An arginine on a target helix marks this site, hydrogen bonding to the binder's backbone while nonpolar binder side chains gather around it. The target is a nuclear transport factor 2 family protein from Alphaproteobacteria, and the binder is a nanobody (VHH). All structures and binding outcomes here are computed predictions, not measurements.

Target sequence: MRGFSGDLADRIAIRERIEAYNDAVFRKDAEDWAECWAQDAQWQVGDHAASGREAIRDLWVRLMAGFDAASMYVNHGALAIDGDHADSRCYMLEMLKGADGSERLVSGQYDDMLRRDTDGIWRFTARRYTVLQVR

Starting nanobody: QVQLVESGGGLVQAGGSLRLSCAASGFTEGIVFMAWYRQAPGKQRELVAAIFLFDFTYYADFVKGRFTISRGNAKNTVYLQMNSLSVEDTAVYYCATRVLRDPRDLYDYWGQGTQVTVSS

Predicted structure:
């Protein structure tokens, strides 16, 4: 998948969905973060998976409790829209301060599927996170 | 409440290896990370290695690729494989964990420690 295609308003809405996800990470806002996901969504990080918005939110809250601070910066790589469905690829740089005293940088990639729900809002139906580099 | 039990410490010659184990029991569903710290006599306790959810790992700079943290098949046990040991690695090694409880209460638990002594 290469470049950005589809209706301009939908492309902007999807980009803002990705940015809202990252903003909720900065604020550790579980309700705003969970709203980025469809009710039936799937989240995969390496060999680990969670299904459904509530399970995804609960797992994220547990993960974030291990960090005193998290920053997440995104570069959108590609987007293809087909009706009410979209595929996206984006790149993340995460700065993480662990509650154990650790500090690290993580470079990652999200491969995403999104759907425009009946309320008109684009949400993630699937996100797969792949670690690219760790420092 | 969570209990942590370390094992695998002992006396080893410089250049040798040891494998430390930490088994967690109790309310392990809330474990957020498990970590190894060490404390040498007269020094402050320092982080050695940690393993987080999704098996994200961290190593202190002094490890320099010599140690590996890993999770056991049961997921409530972590290991520290220590290779190429030197006298500077002599310390009490502590397993530690953080547990999340509803409604967002965080608790830290420590093991009693296991002695590692590296002879020249």
């Amino acid at each position: 998948m290469r470049g950005f295609s589809g209706d301009l308003a939908d492309r902007i809405a999807i980009r803002e969905r990705i940015e809202a996800y990252n903003d909720a990470v900065f604020r550790k806002d579980a309700e705003d973060w969970a709203e980025c996901w469809a009710q039936d969504a799937q989240w995969q990080v390496g060999d680990h998976a969670a299904s459904g918005r509530e399970a995804i939110r609960d797992l994220w809250v547990r993960l974030m409790a291990g960090f005193d601070a998290a920053s997440m910066y995104v570069n959108h790589g590609a987007l293809a829209i087909d009706g009410d469905h979209a595929d996206s690829r984006c790149y993340m740089l995460e700065m993480l301060k662990g509650a154990d005293g650790s500090e690290r940088l993580v470079s990652g990639q999200y491969d995403d599927m999104l759907r425009r729900d009946t309320d008109g809002i684009w949400r993630f139906t699937a996100r797969r996170y792949t670690v690219l580099q760790v420092r | 409440q969570v209990q942590l039990v370390e094992s695998g410490g002992g006396l080893v010659q410089a250049g040798g290896s040891l494998r430390l184990s930490c088994a967690a029991s109790g309310f392990t569903e809330g474990i957020v990370f498990m970590a190894w710290y060490r404390q040498a006599p007269g020094k402050q306790r320092e982080l050695v290695a940690a393993i987080f959810l999704f098996d994200f790992t961290y190593y202190a700079d002094f490890v320099k690729g010599r140690f590996t943290i890993s999770r056991g098949n049961a997921k409530n046990t972590v290991y520290l494989q220590m290779n190429s040991l030197s006298v500077e690695d002599t310390a009490v090694y502590y397993c530690a964990t953080r547990v999340l409880r509803d409604p967002r209460d965080l608790y830290d638990y420590w093991g009693q420690g296991t002695q590692v002594t590296v002879s020249s």

Numbering is sequential along each chain. The binder's CDR1 meets that arginine, target Arg62, while CDR2 reaches from the same helix to neighbouring strands. Each variant edits the working design, the best nanobody so far.

Y58R replaces a CDR2 tyrosine that rests against target Ser102. Predicted binding is much weaker, and Tyr58 stays. No reliable pose emerges, but a flexible, charged chain may be a poor substitute for a flat ring near target Arg104.

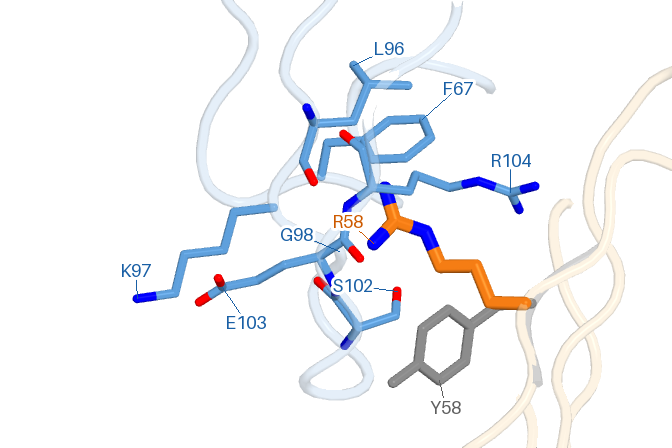
Y58R overlaid on the earlier pose near Ser102 and Arg104, with the old side chain gray, the new one orange and target residues blue. The close-ups each come from a single predicted structure, whose polar contacts are dashed; only those that persist from model to model count as bonds in the text.

L53I alters a CDR2 leucine lying against target Arg62 and Leu63. The edit is predicted to strengthen binding and joins the working design. Ile53 keeps those partners and adds target Leu59, while binder Phe33 gains target Gly66 and binder Phe56 gains target Leu63. Branching closer to the backbone may seat the loop better against the helix.

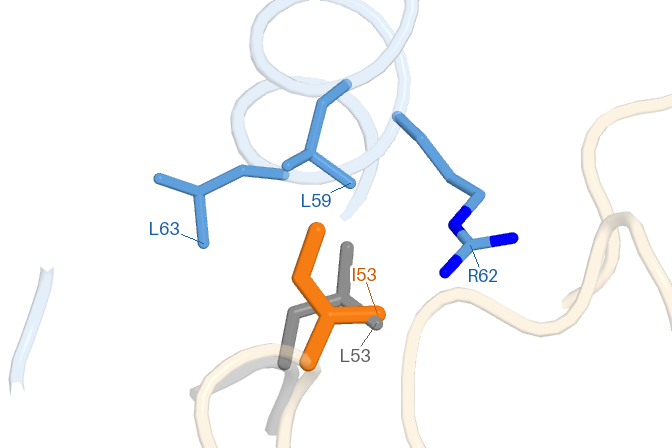
L53I beside target Leu59, Arg62 and Leu63.

F56V/Y58H changes two CDR2 rings: Phe56, which touches target Val45 and Leu63, and Tyr58, now against target Ser102 and Arg104. The pair is predicted to diminish binding sharply and is dropped. The variant cannot be placed with confidence. Smaller side chains may leave both patches poorly covered, though neither edit is isolated.

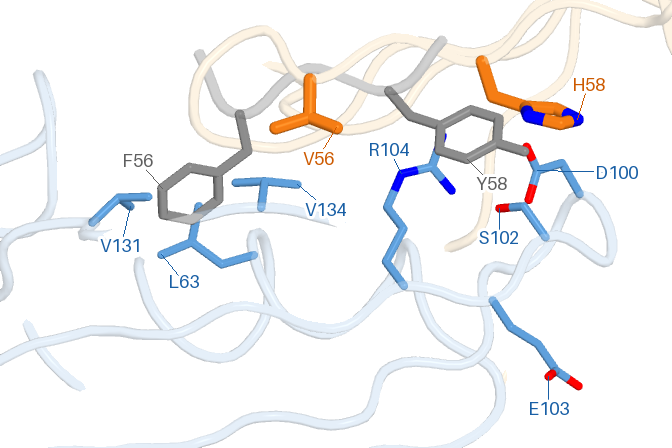
F56V/Y58H with target Leu63, Ser102, Arg104 and Val131.

In F56Y/L100N, the binder ring on target Val45 and Leu63 gains a hydroxyl, and the CDR3 leucine on target Val61 and Arg62 becomes asparagine. Predicted binding is far weaker, so neither edit is kept. The new contacts are uncertain, but both edits bring polar groups to largely nonpolar packing, where shedding water could be costly.

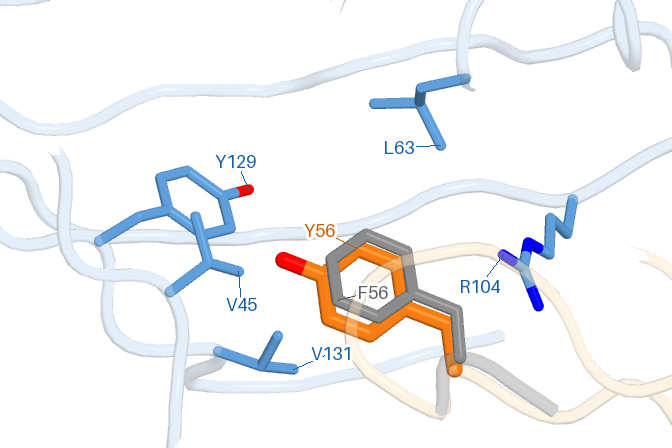
F56Y overlaid on the earlier pose near target Val45, Leu63 and Val131.

D55I puts a nonpolar residue in place of the CDR2 aspartate that hydrogen bonds to target His48. This is predicted to weaken binding greatly, and Asp55 remains. There is no dependable structure to inspect, but isoleucine's side chain cannot form that bond, a plausible cause.

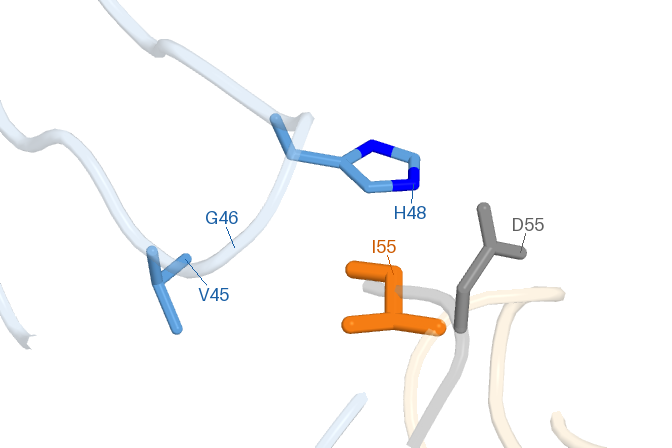
D55I near target Val45, Gly46 and His48.

E29S/V32I edits CDR1, where Glu29 makes a backbone hydrogen bond to target Arg62 and Val32 contacts target Arg62 and Ala65. Much weaker predicted binding leaves the working design unchanged. The pose is unresolved and the cause unclear: serine could alter the loop's shape or charge balance, or isoleucine could crowd the helix.

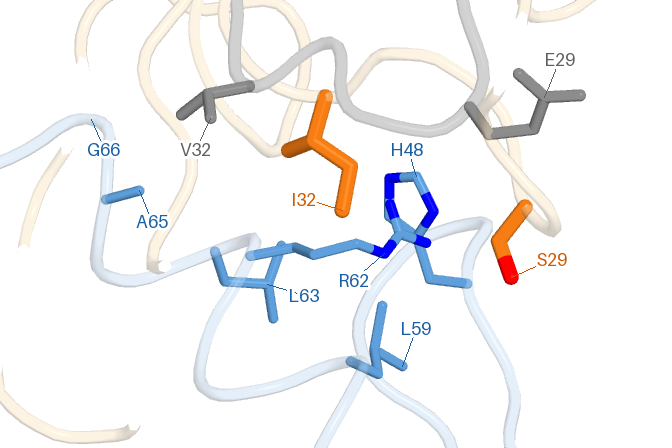
E29S/V32I with target Arg62, Ala65 and Gly66.

D55R reverses the charge of the binder's hydrogen-bond partner for target His48. Predicted binding is far weaker, and the edit is set aside. No trustworthy pose results. Since isoleucine and arginine fare alike, the position probably needs a short hydrogen-bond acceptor, and polarity alone is not enough.

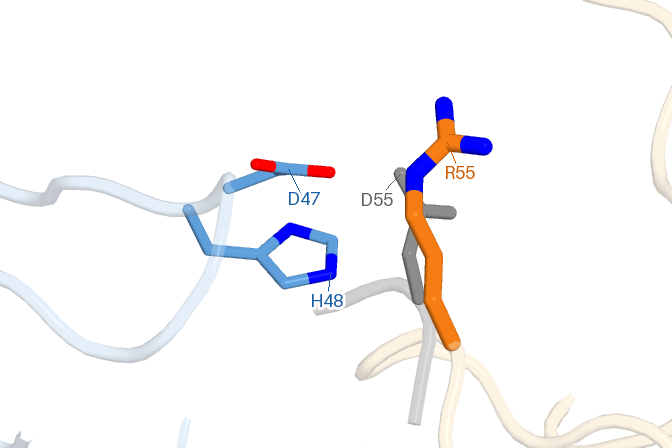
D55R beside target Asp47 and His48.

G30W/D55S enlarges a CDR1 glycine that only grazes target Arg62 and shortens the binder side chain bonded to target His48. Together the edits are predicted to diminish binding severely, and both are discarded. The geometry is uncertain. Serine may fall short of the histidine, or tryptophan may strain a loop that relies on glycine's flexibility.

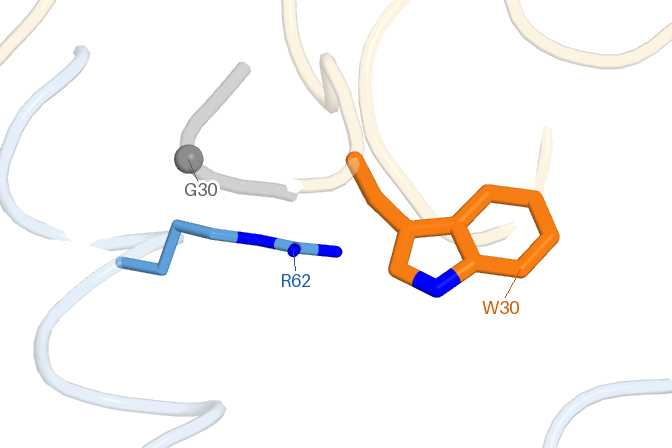
G30W overlaid on the earlier pose beside target Arg62.

F52L removes a CDR2 ring that lies on target Gly66 and Phe67. Predicted binding becomes much weaker, so Phe52 is retained. Leucine's contacts cannot be assigned, but a flat ring plausibly covers the glycine backbone and its aromatic neighbour better than a branched chain does.

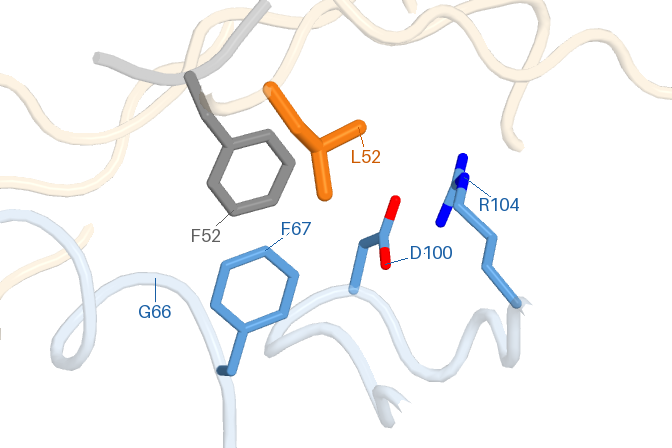
F52L with target Gly66, Phe67 and Asp100.

I31Y/Y58Q changes binder Ile31, which has no consistent target contact in the working design, and binder Tyr58, which lies along target Ser102 and Arg104. The combination is predicted to weaken binding greatly and is not adopted. It yields no credible pose. Loss of Tyr58 would fit the earlier results there, although added bulk at position 31 may contribute.

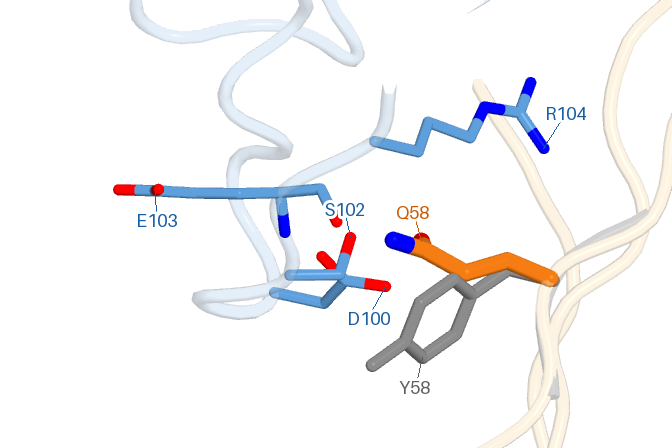
Y58Q overlaid on the earlier pose near target Ser102, Glu103 and Arg104.

I53D/F56Y replaces the binder isoleucine on target Leu59, Arg62 and Leu63, along with the phenylalanine on target Val45 and Leu63. Predicted binding is far weaker, and the working design stands. No firm placement is found. Burying a carboxylate among leucines is a likely penalty, but F56Y, never tested alone, may share responsibility.

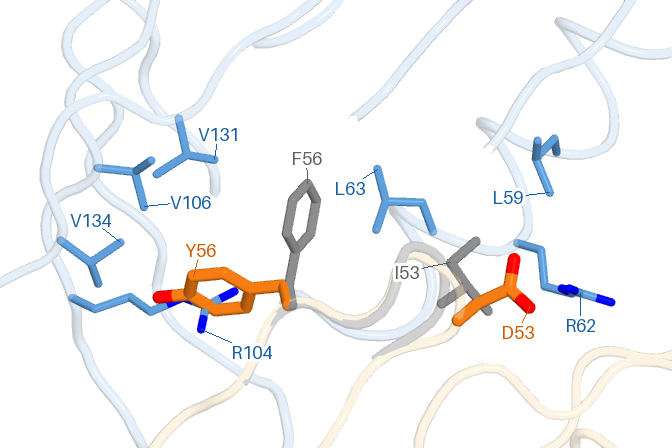
I53D/F56Y overlaid on the earlier pose near target Leu59, Arg62, Leu63 and Val131.

F54L/L106Y trims a CDR2 ring set among target Trp43, Val45, His48, Leu59 and Leu63, and enlarges a CDR3 leucine that just brushes target Ala65. Predicted binding is stronger, and both edits are carried forward. Leu54 retains target Val45, His48 and Leu59, Tyr106 finds no lasting partner, and binder Ile53 loses target Leu59. These thinner contacts do not explain the gain, and neither edit can be credited alone.

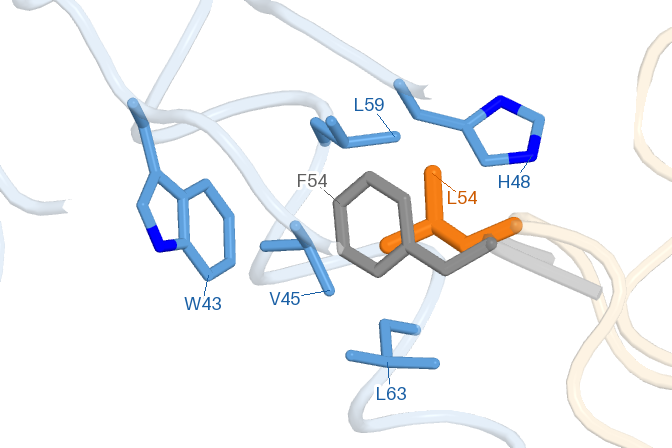
F54L among target Trp43, Val45, His48, Leu59 and Leu63.

F33L exchanges the CDR1 ring that spans target Gly66, Ala99 and Asp100. The edit is predicted to weaken binding, so Phe33 stays. Leu33 holds Ala99 and Asp100 but misses Gly66, and binder Phe52 loses a contact with target Asp100. Binder Arg98 gains a salt bridge to target Asp68 and packing with target Ala99, apparently too little to make up for the ring's reach.

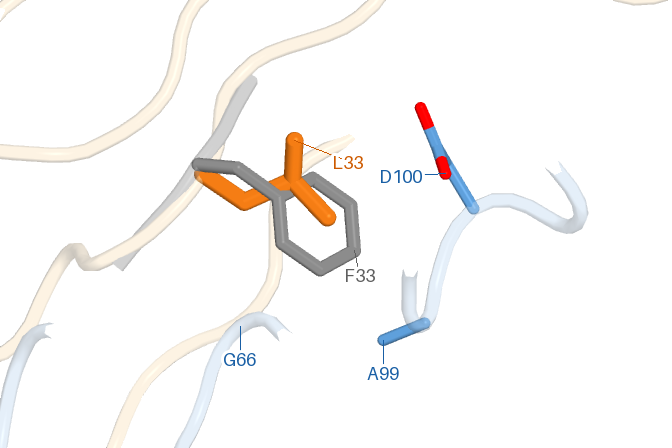
F33L beside target Gly66, Ala99 and Asp100.

P103R/Y106I edits CDR3, where Pro103 scarcely reaches target Val61 and Tyr106 lacks a stable contact. The pair is predicted to boost binding and enters the working design. Arg103 forms salt bridges with target Glu54 and Asp58, Ile106 settles against target Ala65, and framework Leu47 adds target Gly101. Charge pairing with acids a helical turn apart and closer nonpolar packing may both help.

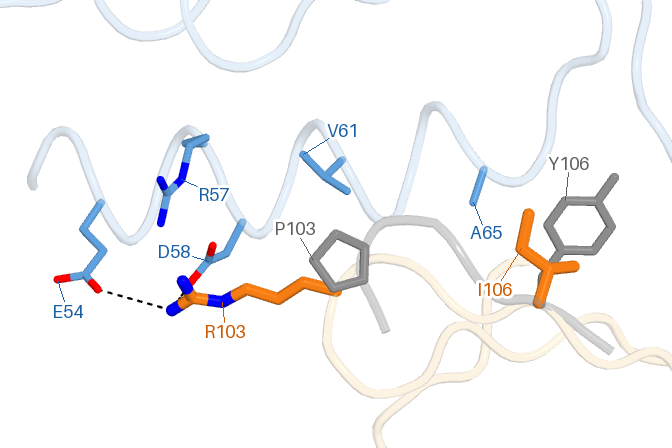
P103R/Y106I with target Glu54, Asp58, Val61 and Ala65.

Y58L/L100I replaces the binder tyrosine on target Ser102 and Arg104 and the binder leucine now touching target Val61, Arg62 and Ala65. Predicted binding is much weaker, and neither edit is kept. The pose is too uncertain to read. Every variant lacking Tyr58 fares this way, which suggests that its side chain matters, though altered branching at position 100 could also interfere.

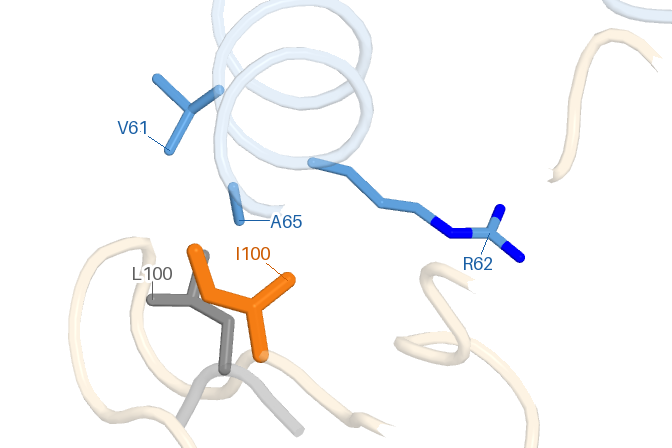
L100I beside target Val61, Arg62 and Ala65.

The best design overall carries L53I/F54L/P103R/L106I relative to the start. Its predicted binding is far stronger, and its interface is modelled with confidence.

Final nanobody: QVQLVESGGGLVQAGGSLRLSCAASGFTEGIVFMAWYRQAPGKQRELVAAIFILDFTYYADFVKGRFTISRGNAKNTVYLQMNSLSVEDTAVYYCATRVLRDRRDIYDYWGQGTQVTVSS

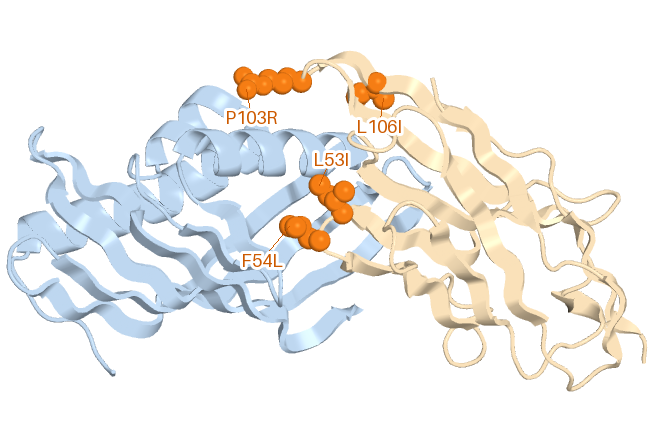
The whole final complex, with the target pale blue, the binder pale orange and side chains that differ from the start as orange spheres.

Against this target, the predictions favor aliphatic binder side chains along the helix bearing Arg62: Val32, Ile53, Leu54, Leu100 and Ile106. They favor aromatic rings alongside, with binder Phe33 and Phe52 over target Gly66, Phe56 on target Val45 and Leu63, and Tyr58 on target Ser102 and Arg104. The preferred polar partners are a short acceptor, Asp55, for target His48 and a cation, Arg103, for target Glu54 and Asp58. Hydrogen bonds involving backbone complete the interface, linking binder Glu29 and Ile31 to target Arg62, and binder Tyr37, Thr57 and Arg98 to target Asp100, Arg104 and Ala65, respectively.

Single edits give the clearest guidance on what the predictions disfavor: leucine at binder position 33 or 52, isoleucine or arginine at 55, and arginine at 58. Paired edits suggest, less firmly, avoiding added polarity at 53, 56 and 100 and extra bulk at 30 to 32.